Interviewer: The starting design is an 85-residue minibinder against a MarR family DNA-binding transcriptional regulator from Alphaproteobacteria.

The target sequence is: MTDRLLLEEFLPYRLVRASELVSRRFAARYRAAYGISRSEWRTFAILGQLQRTTATEIGRQSTMHKTKVSRAVASLETRGWLTRHVDEVDRRIEWLTLTASGAKVYAELAELARSFQKELADELGPDAAAALDKSLGAVEARFSVTQA

The starting binder is: MSARSRELYARIAASLGGSVGPEDITALAVMLAYVDRIERGVDPEKYARELRQLIREDREQLRRLAEKNPDVRELLERARRALAR

How does it sit?

Designer: Mostly along its second helix. Binder Ala29, Val30 and Ala33 lie against a target helix bearing Arg71, Ala74, Ser75 and Thr78, while binder Pro22 and Thr26 meet a patch around target Ile36 and Glu40. Tyr9, on the binder's first helix, rests on target Thr78 and Arg79. Salt bridges join binder Arg37 to target Glu77 and binder Glu57 to target Arg71. These structures, and every gain or loss discussed, are computed rather than measured.

Interviewer: What does Leu32→Ile do in the binder's second helix?

Designer: Predicted affinity increases. Leucine only grazes target Thr78, whereas isoleucine settles against it, perhaps because branching nearer the backbone puts nonpolar surface within reach of the threonine. This mutant becomes the working design, the base for further substitutions.

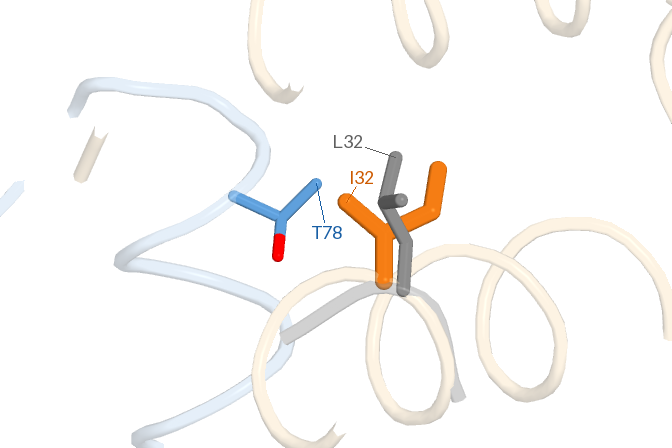
Leu32→Ile beside target Thr78, with the old side chain gray, the new one orange and the target blue. The close-ups each come from a single predicted structure, whose polar contacts are dashed; the discussion ignores those that don't recur across predictions.

Interviewer: And Thr26→Phe with Ala29→Leu, in the same helix?

Designer: That mutant is a much poorer predicted binder, with no reliable placement on the target. Phenylalanine cannot make Thr26's side-chain hydrogen bonds to target Glu40 and Arg79, and leucine may crowd Ala29's place against target Ser75 and Thr78. Either could be responsible.

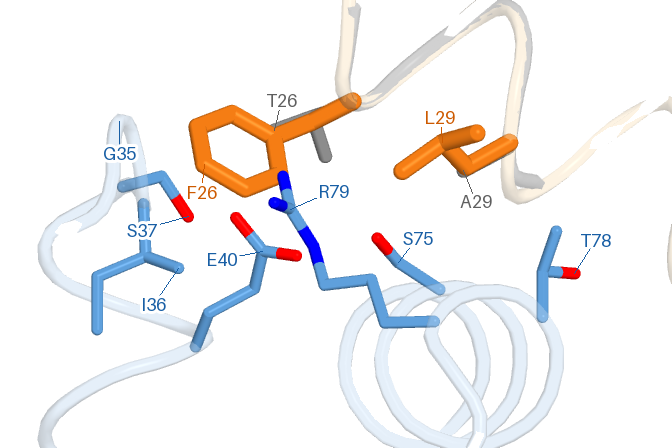
Thr26→Phe and Ala29→Leu overlaid on the working design's pose, near target Glu40, Ser75, Thr78 and Arg79.

Interviewer: What about Asp58→Tyr, in the third helix?

Designer: It is expected to enhance affinity, and it is kept. The aspartate has no lasting contact, and tyrosine only brushes target Arg71, but binder Leu54 now leans on that arginine. The benefit may therefore be indirect.

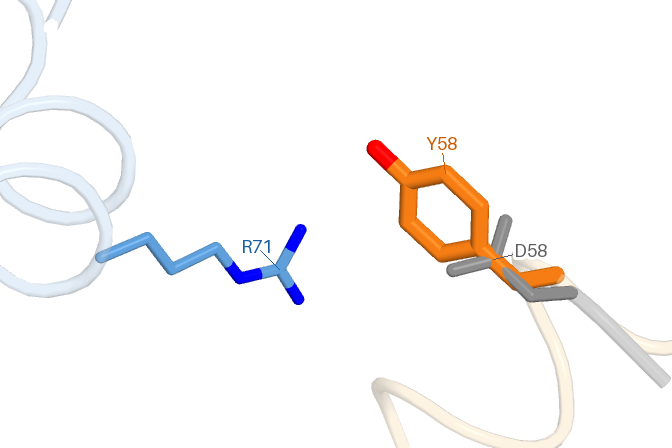
Asp58→Tyr with target Arg71.

Interviewer: How does Arg37→Pro fare?

Designer: Predicted affinity decreases sharply, and no dependable bound arrangement emerges. The charge that pairs with target Glu77 is gone, and proline, lacking a backbone amide hydrogen, may also distort the second helix.

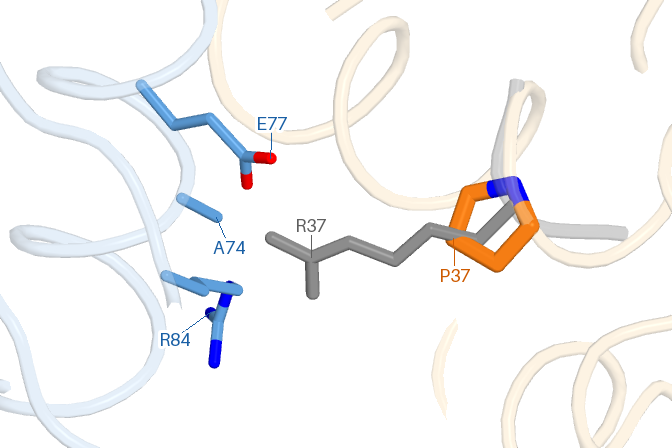
Arg37→Pro overlaid on the working design's pose, near target Ala74, Glu77 and Arg84.

Interviewer: And Glu57→Trp, in the third helix?

Designer: It is expected to reduce affinity greatly. A bulky, neutral ring cannot replace the salt bridge to target Arg71, which may be why the binder's position becomes uncertain.

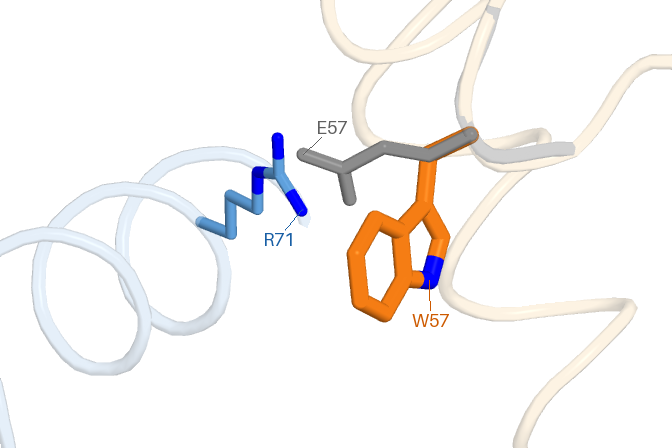
Glu57→Trp overlaid on the working design's pose, beside target Arg71.

Interviewer: What happens with Val30→Glu?

Designer: The mutant is a far poorer predicted binder, without a trustworthy pose. Valine nestles against target Arg71 and Ser75. An acid near arginine sounds attractive, but this close-fitting site probably strips water from the carboxylate without letting it pair well.

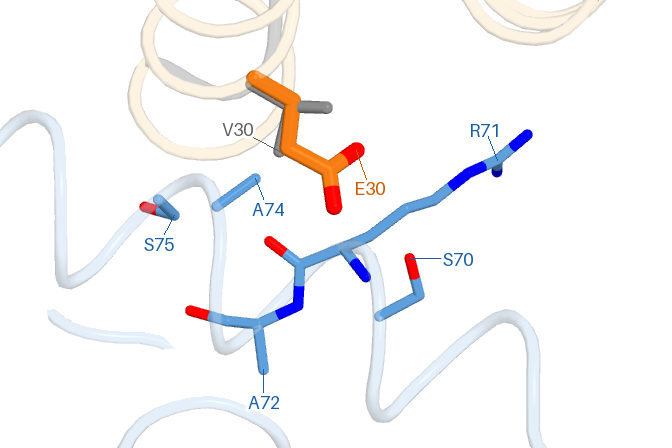
Val30→Glu overlaid on the working design's pose, near target Arg71, Ala74 and Ser75.

Interviewer: Take Arg6→Thr in the first helix, with Ala33→Leu in the second.

Designer: Predicted affinity decreases greatly. Arg6 skims target Glu77, Thr78 and Gly80, while threonine makes no lasting contact. Leu33 keeps target Ala74 and reaches Glu77, but binder Tyr34 loses its contact with Ala74. Leucine may wedge the helices apart, though the two effects cannot be separated.

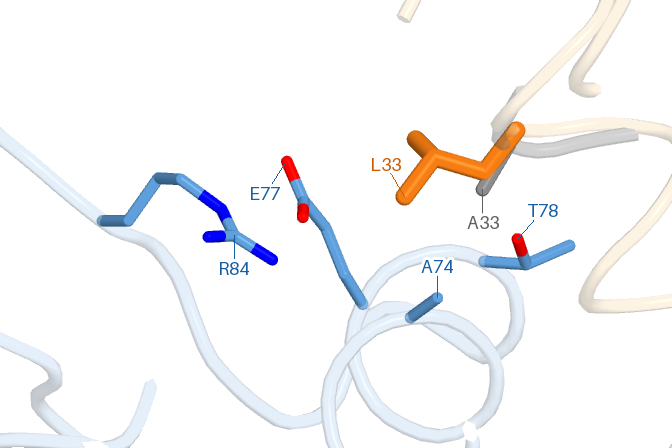
Ala33→Leu with target Ala74, Glu77, Thr78 and Arg84.

Interviewer: What about Ala29→Ser with Ile32→Glu?

Designer: Together they are expected to reduce affinity severely, leaving no credible docked structure. Both original residues lie against target Thr78, and Ala29 also hydrogen-bonds to it through the backbone. Burying polar groups there is probably costly, but neither substitution can be singled out.

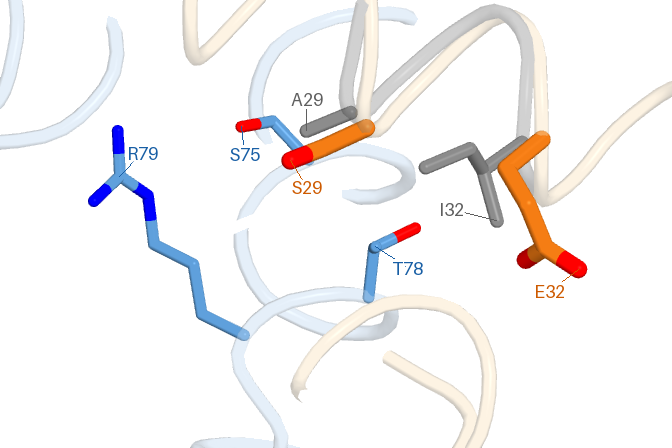
Ala29→Ser and Ile32→Glu overlaid on the working design's pose, near target Ser75, Thr78 and Arg79.

Interviewer: And Ile32→Ser alone?

Designer: It gives a much poorer predicted binder. Serine scarcely reaches target Thr78, and binder Tyr9 no longer rests on target Arg79. That suggests isoleucine's nonpolar bulk both covers the threonine and supports neighboring contacts.

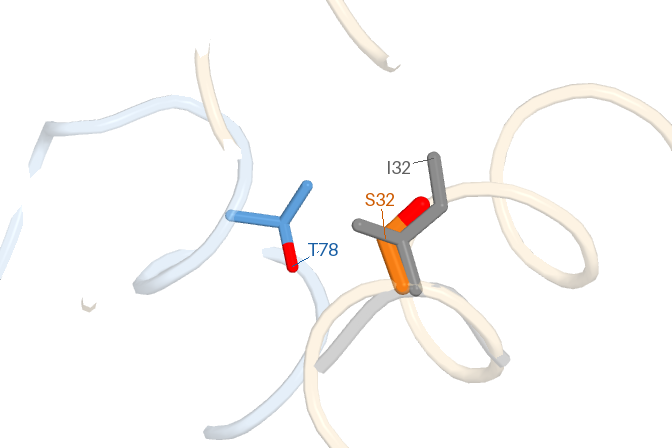
Ile32→Ser with target Thr78.

Interviewer: How about Pro22→Ala with Arg37→Val?

Designer: Predicted affinity decreases steeply, and the binder cannot be placed with confidence. Pro22 sits against target Arg31 and Ile36, while Arg37 pairs with target Glu77. Losing that salt bridge would fit the Arg37→Pro result, although this pair does not isolate it.

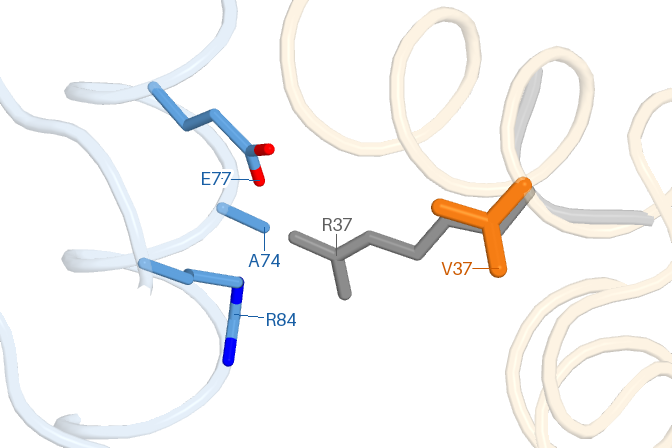
Arg37→Val overlaid on the working design's pose, near target Ala74, Glu77 and Arg84.

Interviewer: How about Pro22→Ala with Thr26→Glu?

Designer: This is a much better predicted binder, and both substitutions join the working design. Ala22 keeps target Ile36 and exchanges Arg31 for Ser37. Position 26 still lies against target Glu40, but its hydrogen bond moves from that residue to Ser37. A better fit around the serine may outweigh having two acids close together, though neither substitution earns sole credit. Binder Tyr34 loses target Ala74 here too, so that contact appears dispensable.

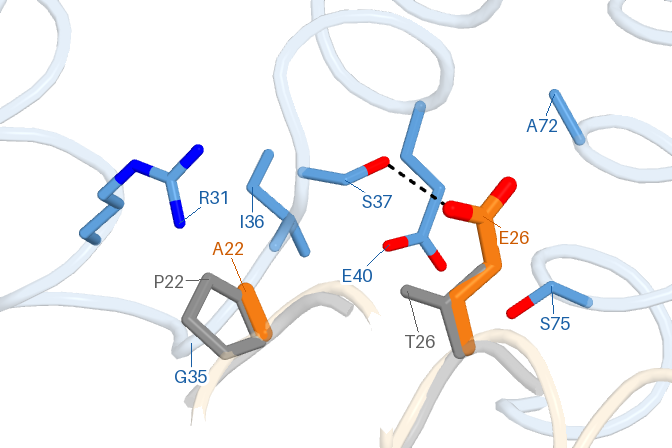
Pro22→Ala and Thr26→Glu with target Arg31, Ile36, Ser37 and Glu40.

Interviewer: What does Ile32→Leu do in this background?

Designer: Predicted affinity decreases, so isoleucine stays. Leucine again makes only glancing contact with target Thr78. The two are isomers, which points to shape as the difference.

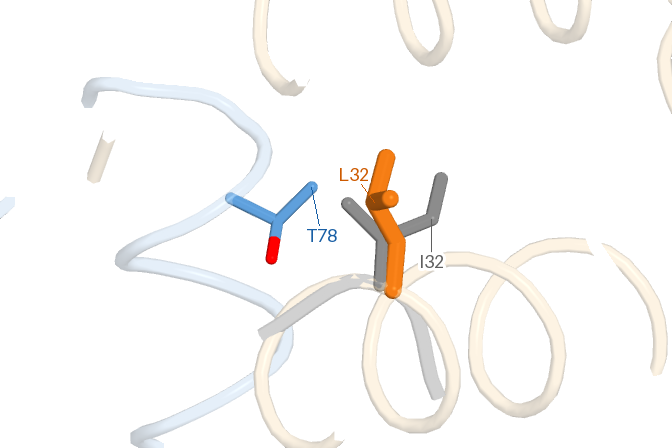
Ile32→Leu with target Thr78.

Interviewer: And Leu54→Trp, in the third helix?

Designer: It is expected to reduce affinity substantially. Leucine lies against target Arg71, whereas tryptophan hardly meets it. The larger, rigid ring probably cannot fit the same space.

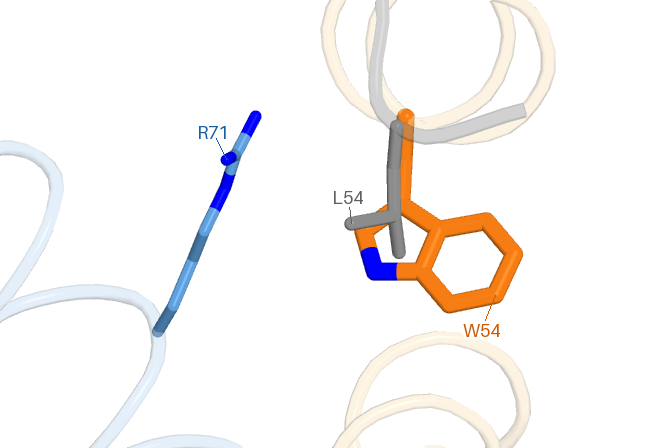
Leu54→Trp with target Arg71.

Interviewer: What comes of Ala33→Thr?

Designer: The mutant is a poorer predicted binder. Threonine retains the contact with target Ala74 and adds hydrogen bonds to that residue's backbone and to target Thr78, so the contacts alone do not explain the loss. Its extra bulk or weaker helix preference may cost more than those bonds return.

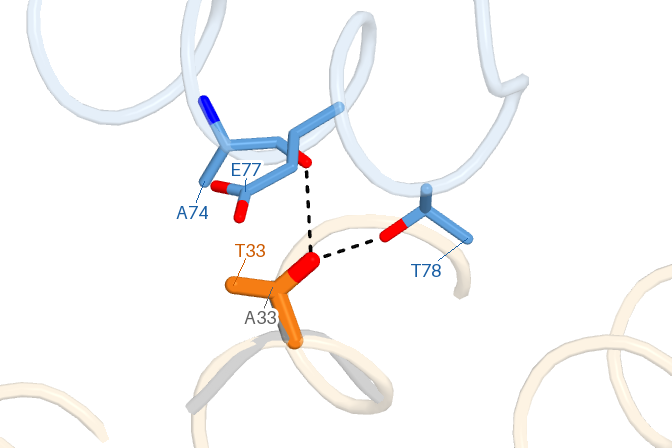
Ala33→Thr with target Ala74, Glu77 and Thr78.

Interviewer: How does Tyr9→Arg fare, in the first helix?

Designer: Predicted affinity decreases greatly, with no reliable binding mode. Tyrosine covers target Thr78 and Arg79 and hydrogen-bonds to the latter. Arginine removes the ring and would probably bring two positive charges together.

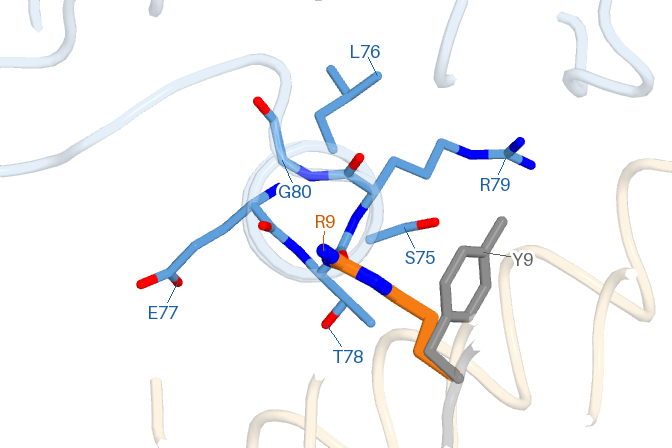
Tyr9→Arg overlaid on the working design's pose, near target Thr78 and Arg79.

Interviewer: And Tyr47→Glu, in the third helix?

Designer: It is expected to reduce affinity. Neither residue touches the target consistently, so the contacts offer no explanation. An effect on the binder's own fold or charge is possible.

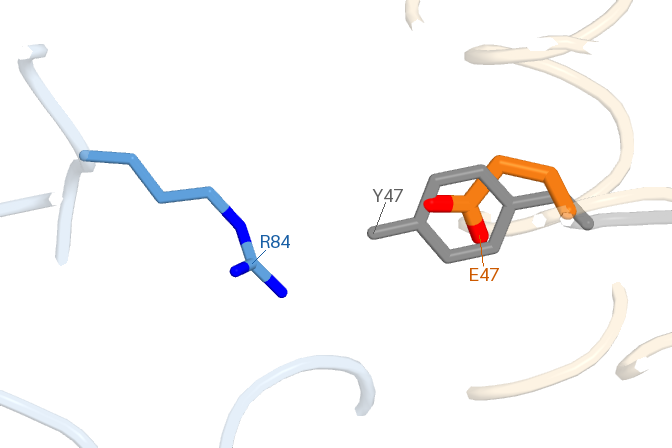
Tyr47→Glu with target Arg84.

Interviewer: What about Arg37→Lys with Glu57→His?

Designer: That is a far poorer predicted binder, and its placement is unresolved. Lysine keeps the positive charge but may not reach target Glu77 as arginine does, while histidine offers target Arg71 no negative charge. Either change, or both, could matter.

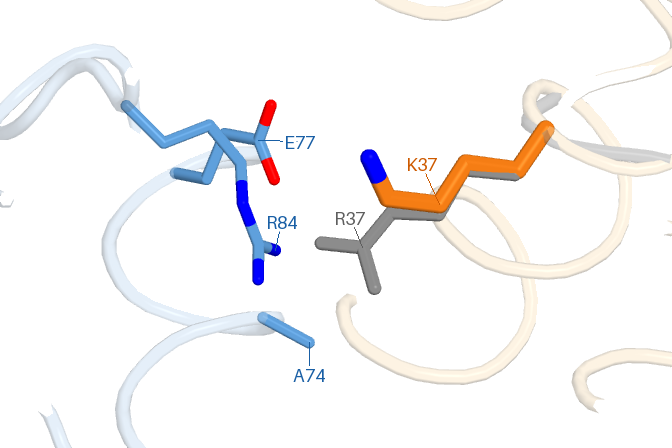
Arg37→Lys overlaid on the working design's pose, near target Ala74, Glu77 and Arg84.

Interviewer: And Ala33→Lys?

Designer: Predicted affinity decreases sharply, and no convincing complex forms in the model. Alanine fits against target Ala74, apparently leaving little room for a long, charged chain, even with target Glu77 nearby. The leucine and threonine mutants are consistent with that size limit.

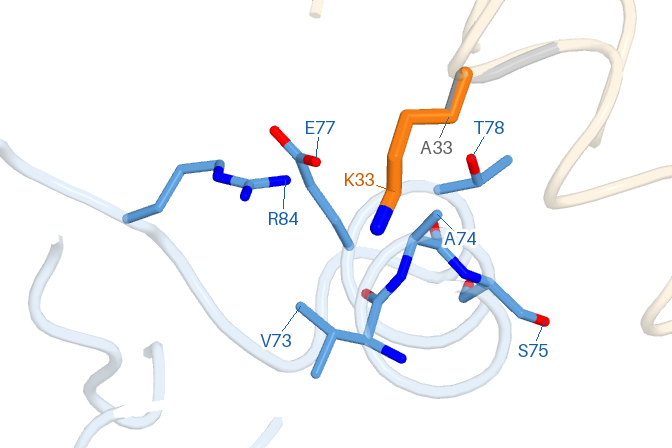
Ala33→Lys overlaid on the working design's pose, near target Ala74, Glu77 and Thr78.

Interviewer: Which design is best overall?

Designer: The one carrying Pro22→Ala, Thr26→Glu, Leu32→Ile and Asp58→Tyr. It is a much better predicted binder than the start, with a confidently modelled interface.

Its sequence is: MSARSRELYARIAASLGGSVGAEDIEALAVMIAYVDRIERGVDPEKYARELRQLIREYREQLRRLAEKNPDVRELLERARRALAR

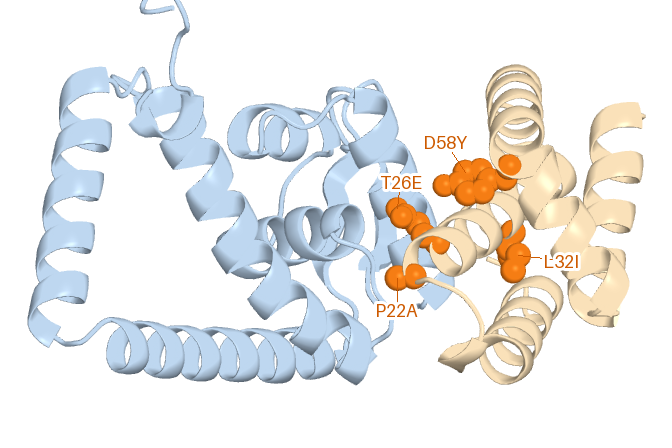
The final complex, with the target pale blue, the binder pale orange and side chains that differ from the start as orange spheres.

Interviewer: So what does this target want from a binder?

Designer: The predictions favor a close, largely nonpolar fit along the target helix from Arg71 to Arg79. On the binder, that means small alanines at 29 and 33, valine at 30, isoleucine at 32 and an aromatic tyrosine at 9. Charge pairs flank this core: binder Arg37 with target Glu77, and binder Glu57 with target Arg71. Binder Leu54 also rests on that arginine, apparently helped by tyrosine at 58. Around target Ser37, the predictions favor binder Ala22 and Glu26 together, while binder Glu23 forms a salt bridge with target Arg31.

They argue against putting bulk or charge into the core, shrinking position 32, enlarging position 54, making position 47 acidic or giving up either flanking salt bridge. Where the helices sit closest, a small side chain that fits appears worth more than an extra hydrogen bond.